Engineer: The target is a CULT domain-containing protein: MSASMKAILHQILHYLVLFLSVYTLVHNVHCITEDITDYLLCRKCGHEIARGTDLTSMPSKLAHRQRNDTISGVKDVLIQLFQNPHGLYFEVVTTQEADVQPTGEYSNIQTWFLDYMWQLVACPRCGTHLGWLYSYVGLESQKPKSFIGLILQNLLEDIESQTIIHIPKTYGS

The starting minibinder is: MSRRERRRRRRRIRRNLRRQFPGITDEQIEYLFENMDDELLELIGKGVPIAYMPGPDPRTLQEALRRGQRRQ

The predicted pose of the binder on its target:
Amino acid sequence: MSASMKAILHQILHYLVLFLSVYTLVHNVHCITEDITDYLLCRKCGHEIARGTDLTSMPSKLAHRQRNDTISGVKDVLIQLFQNPHGLYFEVVTTQEADVQPTGEYSNIQTWFLDYMWQLVACPRCGTHLGWLYSYVGLESQKPKSFIGLILQNLLEDIESQTIIHIPKTYGS
Amino acid sequence: MSRRERRRRRRRIRRNLRRQFPGITDEQIEYLFENMDDELLELIGKGVPIAYMPGPDPRTLQEALRRGQRRQ
């Protein structure tokens, strides 16, 4: 084989390596962009519990205070302060969707949301109490059939974790 | 509900209250039986932690615990 043929093959190999390098870089940036979601994590174990964009407004007149705040980059999230029969205070945010495990029976006793029964929910990974699953038992057809009340003090906003997740995992493989 | 069933229910509630509030006295427990909603007591008897219950009225439990501390 001539030296000219070897030079062409090296040129082709060089472009293939560059193409593969650009492809993997673009793919990694694309995955990082798709994985940049403003999650609320379980404060104890880091499990992804809910997306900030899934938070909803479920006002209750039984809340001691209500405020709006920015949560996981979402503006005007309703946060409600409740006090329970133990005398503990909970800052509650509400969502239609969360990765939580129901851990008990339904009850209608002393619900914070009129016409909703409640059930304790916990982190499916570590078992930390995270709030309540509310299920509608009233007569109004326009009410959400269910929603989850999450204890904001038991959650962590996922800005640091999103960044970290994309850098180290593929390093050794 | 029979007398025997009521006694079992009350014993179960007492046991769960002592588990949740170490050092709770019999006087404090009797105050809760007299003043706490029976449906809340039923949840306690089923093992539901009071710390995780929703609902708007902490005053009954707070008063019972305050009474035990005042007995000195």
């Amino acid at each position: 084989m001539s030296a000219s043929m070897k030079a062409i093959l090296h040129q082709i190999l060089h472009y293939l390596v560059l193409f593969l390098s650009v492809y993997t870089l673009v793919h990694n940036v694309h995955c990082i962009t798709e994985d940049i979601t403003d999650y609320l994590l379980c404060r104890k174990c880091g499990h992804e519990i809910a997306r900030g964009t899934d938070l909803t407004s479920m006002p209750s007149k039984l809340a001691h205070r209500q405020r709006n705040d920015t949560i996981s980059g979402v503006k005007d999230v309703l946060i409600q302060l409740f006090q329970n029969p133990h005398g503990l205070y909970f800052e509650v945010v509400t969502t239609q969707e969360a990765d939580v495990q129901p851990t008990g029976e339904y009850s209608n006793i002393q619900t914070w949301f009129l016409d909703y029964m409640w059930q304790l929910v916990a982190c499916p990974r570590c078992g930390t109490h995270l709030g309540w699953l509310y299920s509608y038992v009233g007569l109004e057809s326009q009410k959400p059939k269910s929603f989850i009340g999450l204890i904001l003090q038991n959650l962590l906003e996922d800005i640091e974790s999103q960044t970290i997740i994309h850098i180290p995992k593929t390093y050794g493989s | 509900m029979s007398r025997r069933e009521r006694r079992r229910r009350r014993r179960r509630i007492r046991r769960n209250l002592r588990r949740q509030f170490p050092g709770i006295t019999d006087e404090q427990i009797e105050y809760l039986f007299e003043n706490m909603d029976d449906e809340l007591l039923e949840l306690i008897g089923k093992g539901v932690p009071i710390a995780y219950m929703p609902g708007p009225d902490p005053r009954t439990l707070q008063e019972a615990l305050r009474r035990g501390q005042r007995r000195q």

Analyst: All structures and effects here come from computing and comparing models of the complex, not from measurement.

Engineer: Imagine the starting binder with only L43→F. How does its affinity compare?

Analyst: Lower predicted affinity. On helix 3, leucine rests against the target's I109 and W118. Phenylalanine keeps both and adds S107, so lost contacts don't explain the drop.

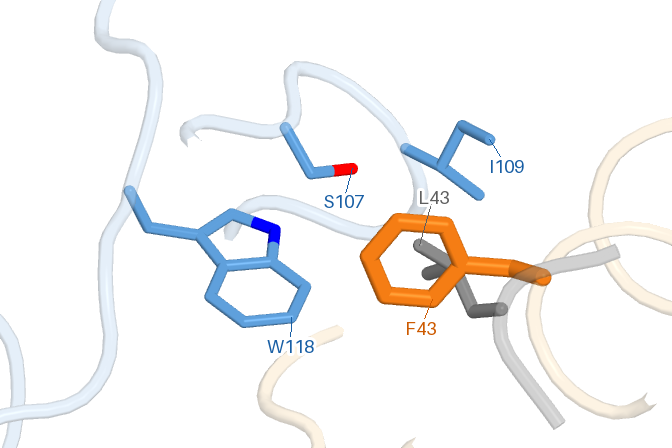
L43→F beside target S107, I109 and W118, with the old side chain gray, the new orange and target residues blue. These views use one predicted model apiece and draw its polar contacts as dashes; only those that persist from model to model count as bonds in the text.

Engineer: Is E39→A/L43→P/Y52→F/L61→R a help, a hindrance or neither?

Analyst: A large predicted hindrance, leaving no reliable placement. The original residues touch the target's I109, W118, L120, H129, W132 and H86. Proline may disrupt helix 3, but no mutation is isolated.

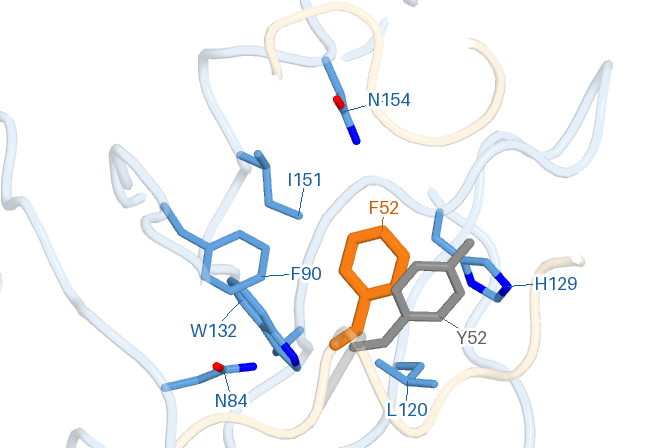
Y52→F near target L120, H129 and W132.

Engineer: Does E27→D make the binder less effective?

Analyst: No, more effective in the prediction, and this becomes the reference. Neither residue at this helix 2 position holds a steady contact with the target, so the interface doesn't explain the gain.

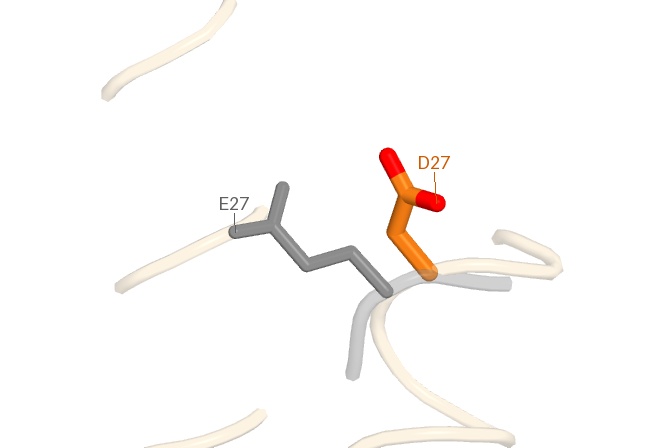
E27→D, with no target residue near enough to draw.

Engineer: Suppose only Y52→M changes. What happens to affinity?

Analyst: Predicted affinity is comparable, so the reference stays. In the binder's loop, methionine lies against the target's L120 and H129 as tyrosine does, and keeps the backbone hydrogen bond to W132. The ring seems dispensable.

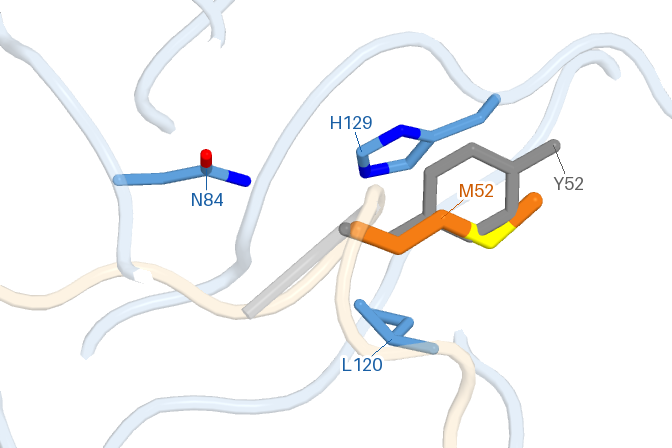
Y52→M with target N84, L120 and H129.

Engineer: What is your verdict on M53→F?

Analyst: A large hindrance to modelled binding. This loop position keeps its backbone hydrogen bond to target N84 and its contact with P85, but binder I50 loses target P85 and binder A51 loses target H86. The rigid ring may displace its neighbours.

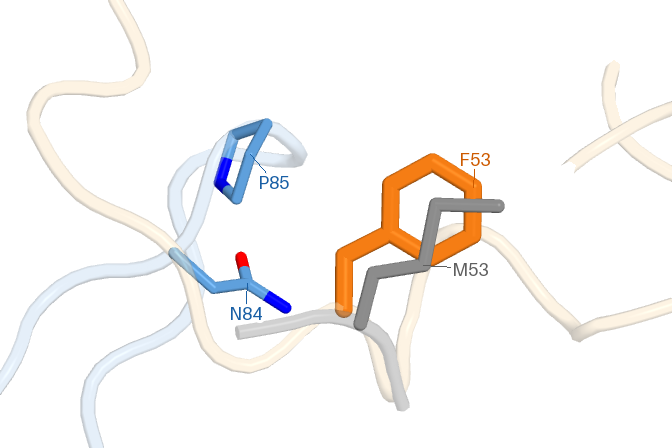
M53→F beside target N84 and P85.

Engineer: Does F21→N weaken binding?

Analyst: Yes, greatly, by prediction, and the binder's placement becomes uncertain. This loop phenylalanine leans on the target's H86, and a small polar amide probably cannot replace its broad surface.

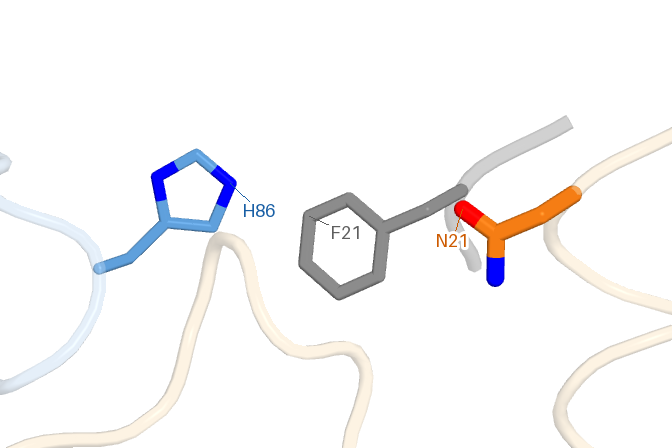
F21→N near target H86, overlaid on the reference pose.

Engineer: Picture the reference with A51→N. Where does affinity land?

Analyst: Lower, as modelled. The loop's backbone bond to target N84 survives, while packing against H86 gives way to a hydrogen bond with it and contact with L88. Binder I50 and Y52 lose target P85 and L120 respectively, suggesting that alanine lets the loop sit more snugly.

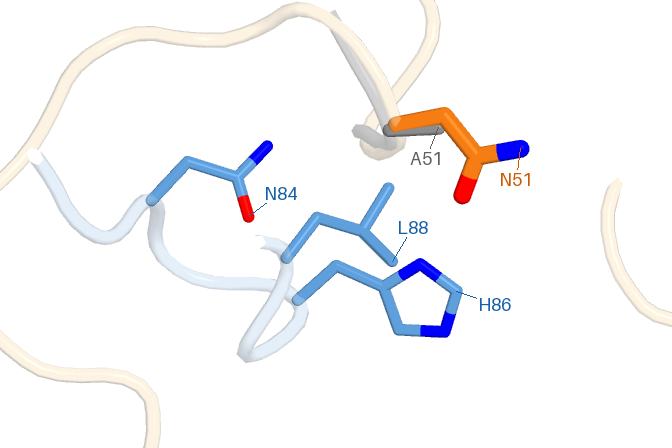
A51→N among target N84, H86 and L88.

Engineer: Does P49→Y/A51→I/Y52→N/P54→F help or hinder?

Analyst: It hinders predicted binding severely, and no dependable complex emerges. The original loop meets the target's N84, H86, L120 and H129, with binder P54 against target W112, W118 and W132. Crowding is plausible, though the blame can't be divided.

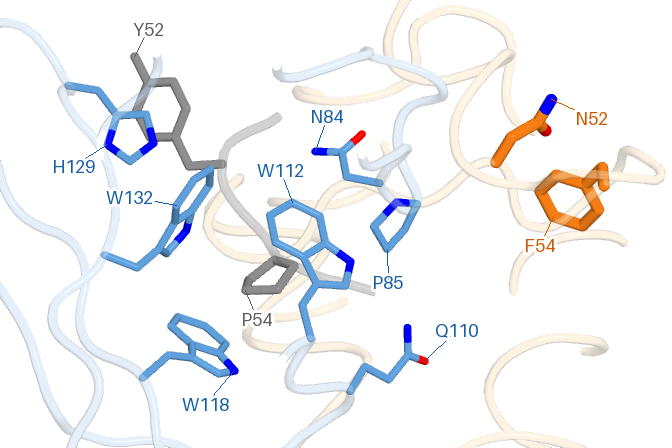
P54→F and Y52→N overlaid on the reference pose, near target W112, W118, H129 and W132.

Engineer: Is the binder less effective with G55→M?

Analyst: Yes, far less in the model. The loop glycine's backbone bond to target Q110 gives way to one with W112, plus packing against P85 and I109. Binder P58 and L61 lose target G87 and H86 respectively, so adding a side chain may shift helix 4.

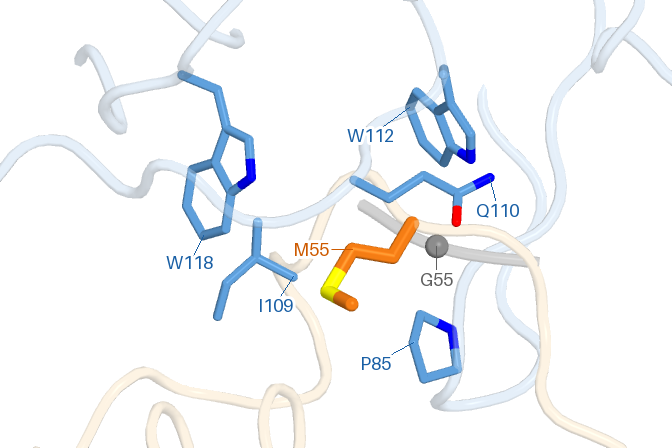
G55→M with target P85, I109, Q110 and W112.

Engineer: How does affinity compare if the only difference is D37→E?

Analyst: It is predicted to be roughly unchanged, so the mutation isn't kept. Either acidic loop residue merely grazes the target's Q110, which may be why length matters little.

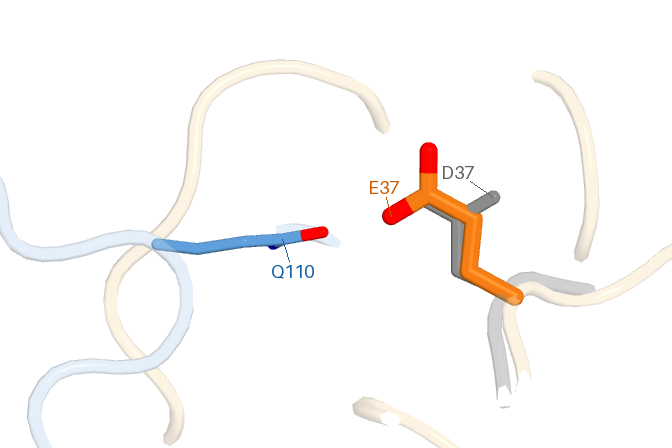
D37→E near target Q110.

Engineer: Help, hindrance or neither for L40→I/V48→I/Y52→M/L61→F?

Analyst: A predicted help, and all four enter the reference. On helix 3, I40 adds target P85 to its Q110 contact, while loop residue I48 settles against target W118, which valine only brushes. Binder M52 and F61 keep their predecessors' partners. Contacts with target Q110 rearrange, and binder K46 loses its salt bridge to target E105. Y52→M is neutral alone, so the gain probably involves the others.

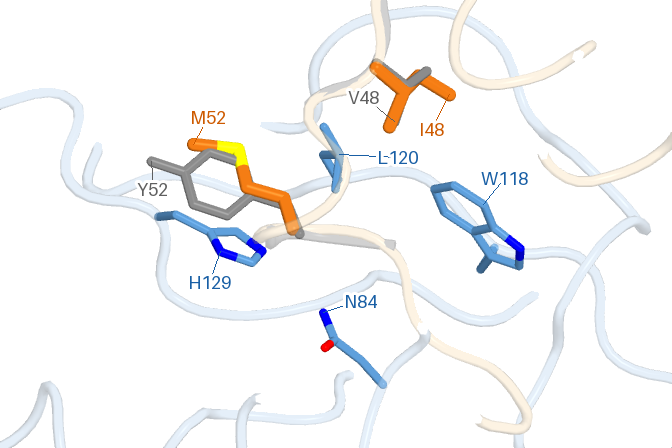
Y52→M and V48→I beside target W118, L120 and H129.

Engineer: Does F21→I/P56→D/D57→M/R59→Y leave the binder less effective?

Analyst: Yes, less effective as computed. Binder position 21 loses target H86, 57 keeps P85 but loses Q83 and N84, and 59 stops grazing Q83. Binder D56 retains the backbone bond to target Q110 and reaches target L62. New contacts elsewhere apparently don't compensate, but no single cause is isolated.

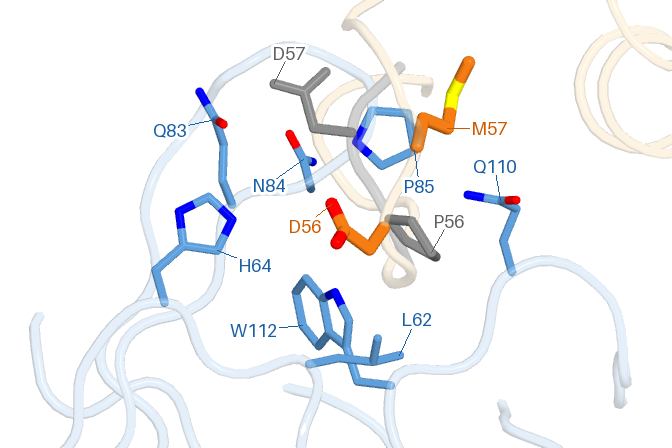
P56→D and D57→M near target L62, Q83, N84, P85 and Q110.

Engineer: Imagine P54→S alone. How does affinity fare?

Analyst: Predicted affinity is much lower. Serine still touches the target's W112, W118 and W132, and even hydrogen bonds to Y134, though binder L43 and P56 lose contacts with target Q110. Proline's rigid, nonpolar ring probably suits this aromatic pocket better and holds the loop in shape.

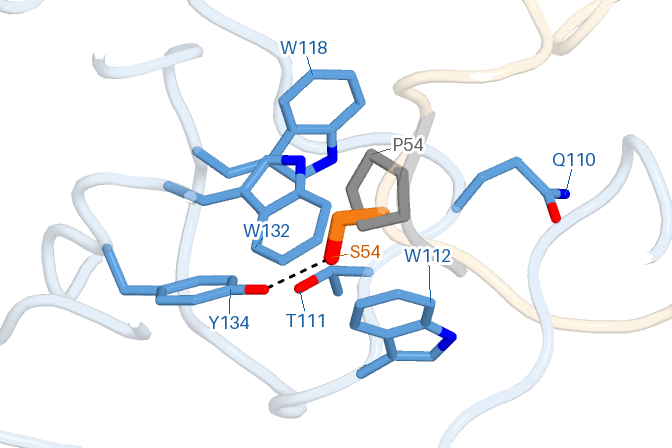
P54→S among target W112, W118, W132 and Y134.

Engineer: Your verdict on F61→S?

Analyst: A major predicted hindrance. On helix 4, phenylalanine lies against the target's H86, whereas serine finds no lasting partner. Binder F21 also loses H86, and binder I50 loses target P85, suggesting that the large side chain supports a whole nonpolar cluster.

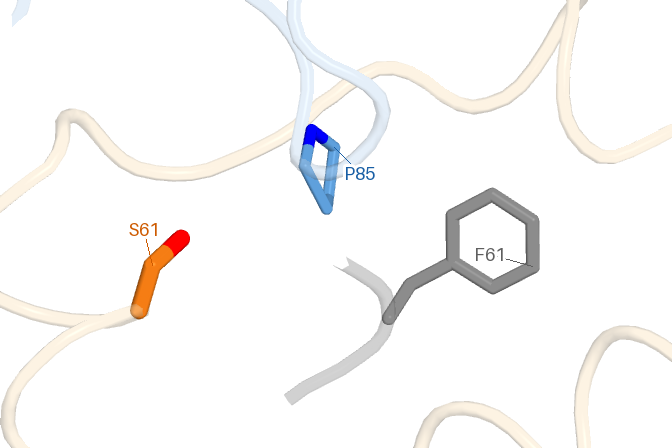
F61→S near target P85, with the reference binder overlaid on the new pose.

Engineer: Does E39→D/I50→F/M52→L/F61→Y reduce binding?

Analyst: Yes, predicted binding is weaker. All four positions keep their packing partners, but binder position 50 loses its backbone bond to target N84, and binder A51 slips off target H86. The bulkier F50 could be responsible, though it isn't tested alone.

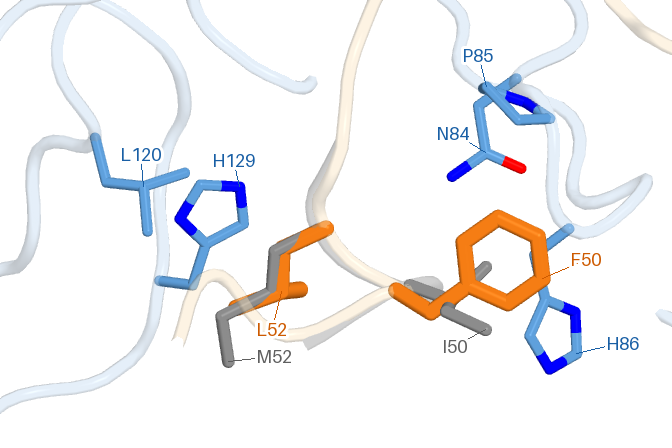
M52→L and I50→F with target N84, P85, H86, L120 and H129.

Engineer: Take a design differing only by P56→G. How does its affinity compare?

Analyst: Higher predicted affinity, making it the reference. Proline's backbone bond to target Q110 goes, and glycine only skims Q83, N84, P85 and Q110. Binder L43 also loses Q110, but binder G55 regains its bond to that residue's backbone. A more flexible loop may allow a better fit.

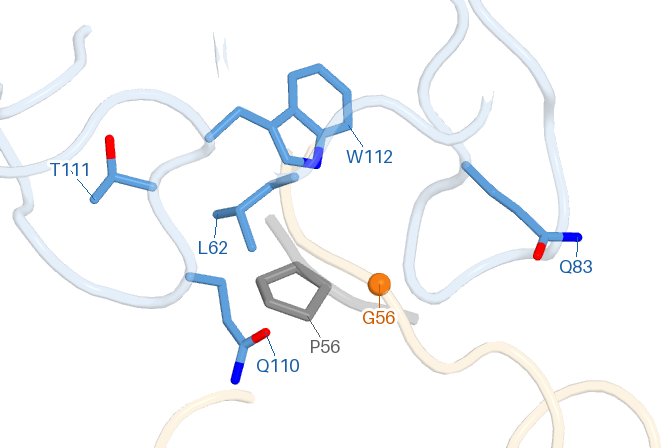
P56→G near target Q83, Q110 and W112.

Engineer: Is E42→M/G55→N/D57→T/F61→N a help or a hindrance?

Analyst: A large hindrance by prediction, with no trustworthy placement. Binder E42 and D57 have only glancing contacts, but G55 bonds to target Q110 and W112, and F61 meets target H86. Other single mutations at 55 and 61 are costly, which makes those positions the suspects.

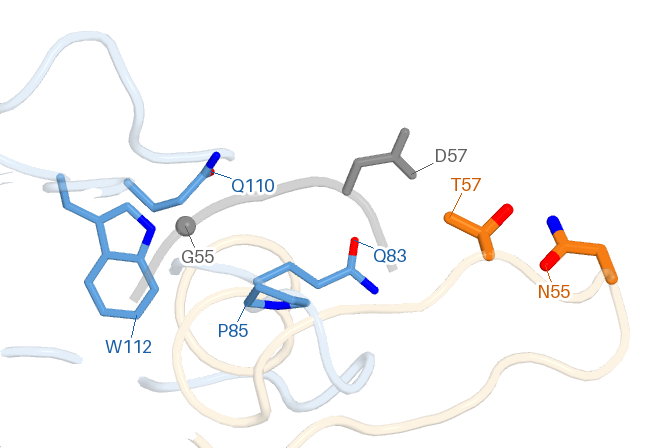
G55→N and D57→T overlaid on the reference pose, near target Q83, P85, Q110 and W112.

Engineer: Does E42→Y/I50→R/M53→W/G55→F render the binder less effective?

Analyst: Yes, far less in the prediction, and its position on the target is unresolved. Binder I50 and M53 normally engage target N84 and P85, while G55 bonds to target Q110 and W112. The larger side chains may overfill the site, but their effects can't be separated.

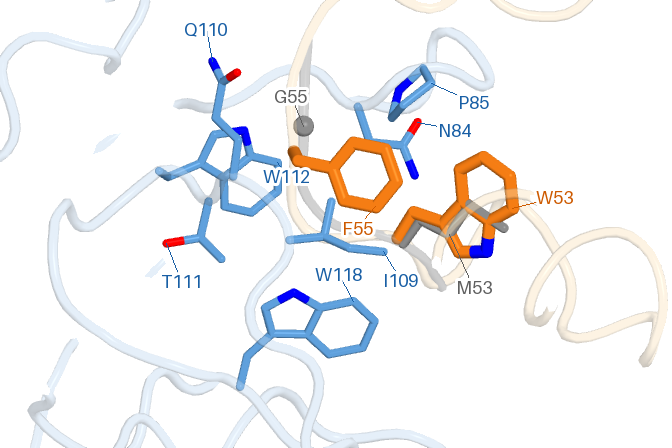
G55→F and M53→W beside target N84, P85, Q110 and W112.

Engineer: Which design comes out best overall?

Analyst: The one carrying E27→D/L40→I/V48→I/Y52→M/P56→G/L61→F, which has a confidently modelled interface and is predicted to bind far better than the start: MSRRERRRRRRRIRRNLRRQFPGITDDQIEYLFENMDDEILELIGKGIPIAMMPGGDPRTFQEALRRGQRRQ

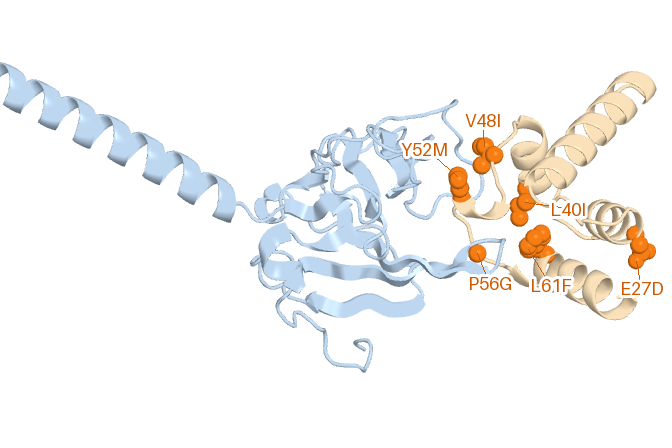
The final complex, with the target pale blue, the binder pale orange and side chains that differ from the start as orange spheres.

Engineer: What does this target want from a binder?

Analyst: The predictions favor a closely fitted loop whose backbone supplies the hydrogen bonds: binder positions 50, 51 and 53 to target N84, 52 to W132, and 55 to Q110 and W112. They favor proline at binder position 54 against the target's tryptophans, alanine at 51, glycine at 55 and 56, and methionine over phenylalanine at 53. Position 52 accepts tyrosine or methionine.

Around that loop, they favor large nonpolar side chains at binder positions 21 and 61 against target H86, and leucine over phenylalanine at 43. Isoleucine fits at 40, 48 and 50, although that evidence comes only from combined mutations. They disfavor added bulk at 51, 53 and 55, and small polar residues at 21, 54 and 61, even when a new hydrogen bond appears.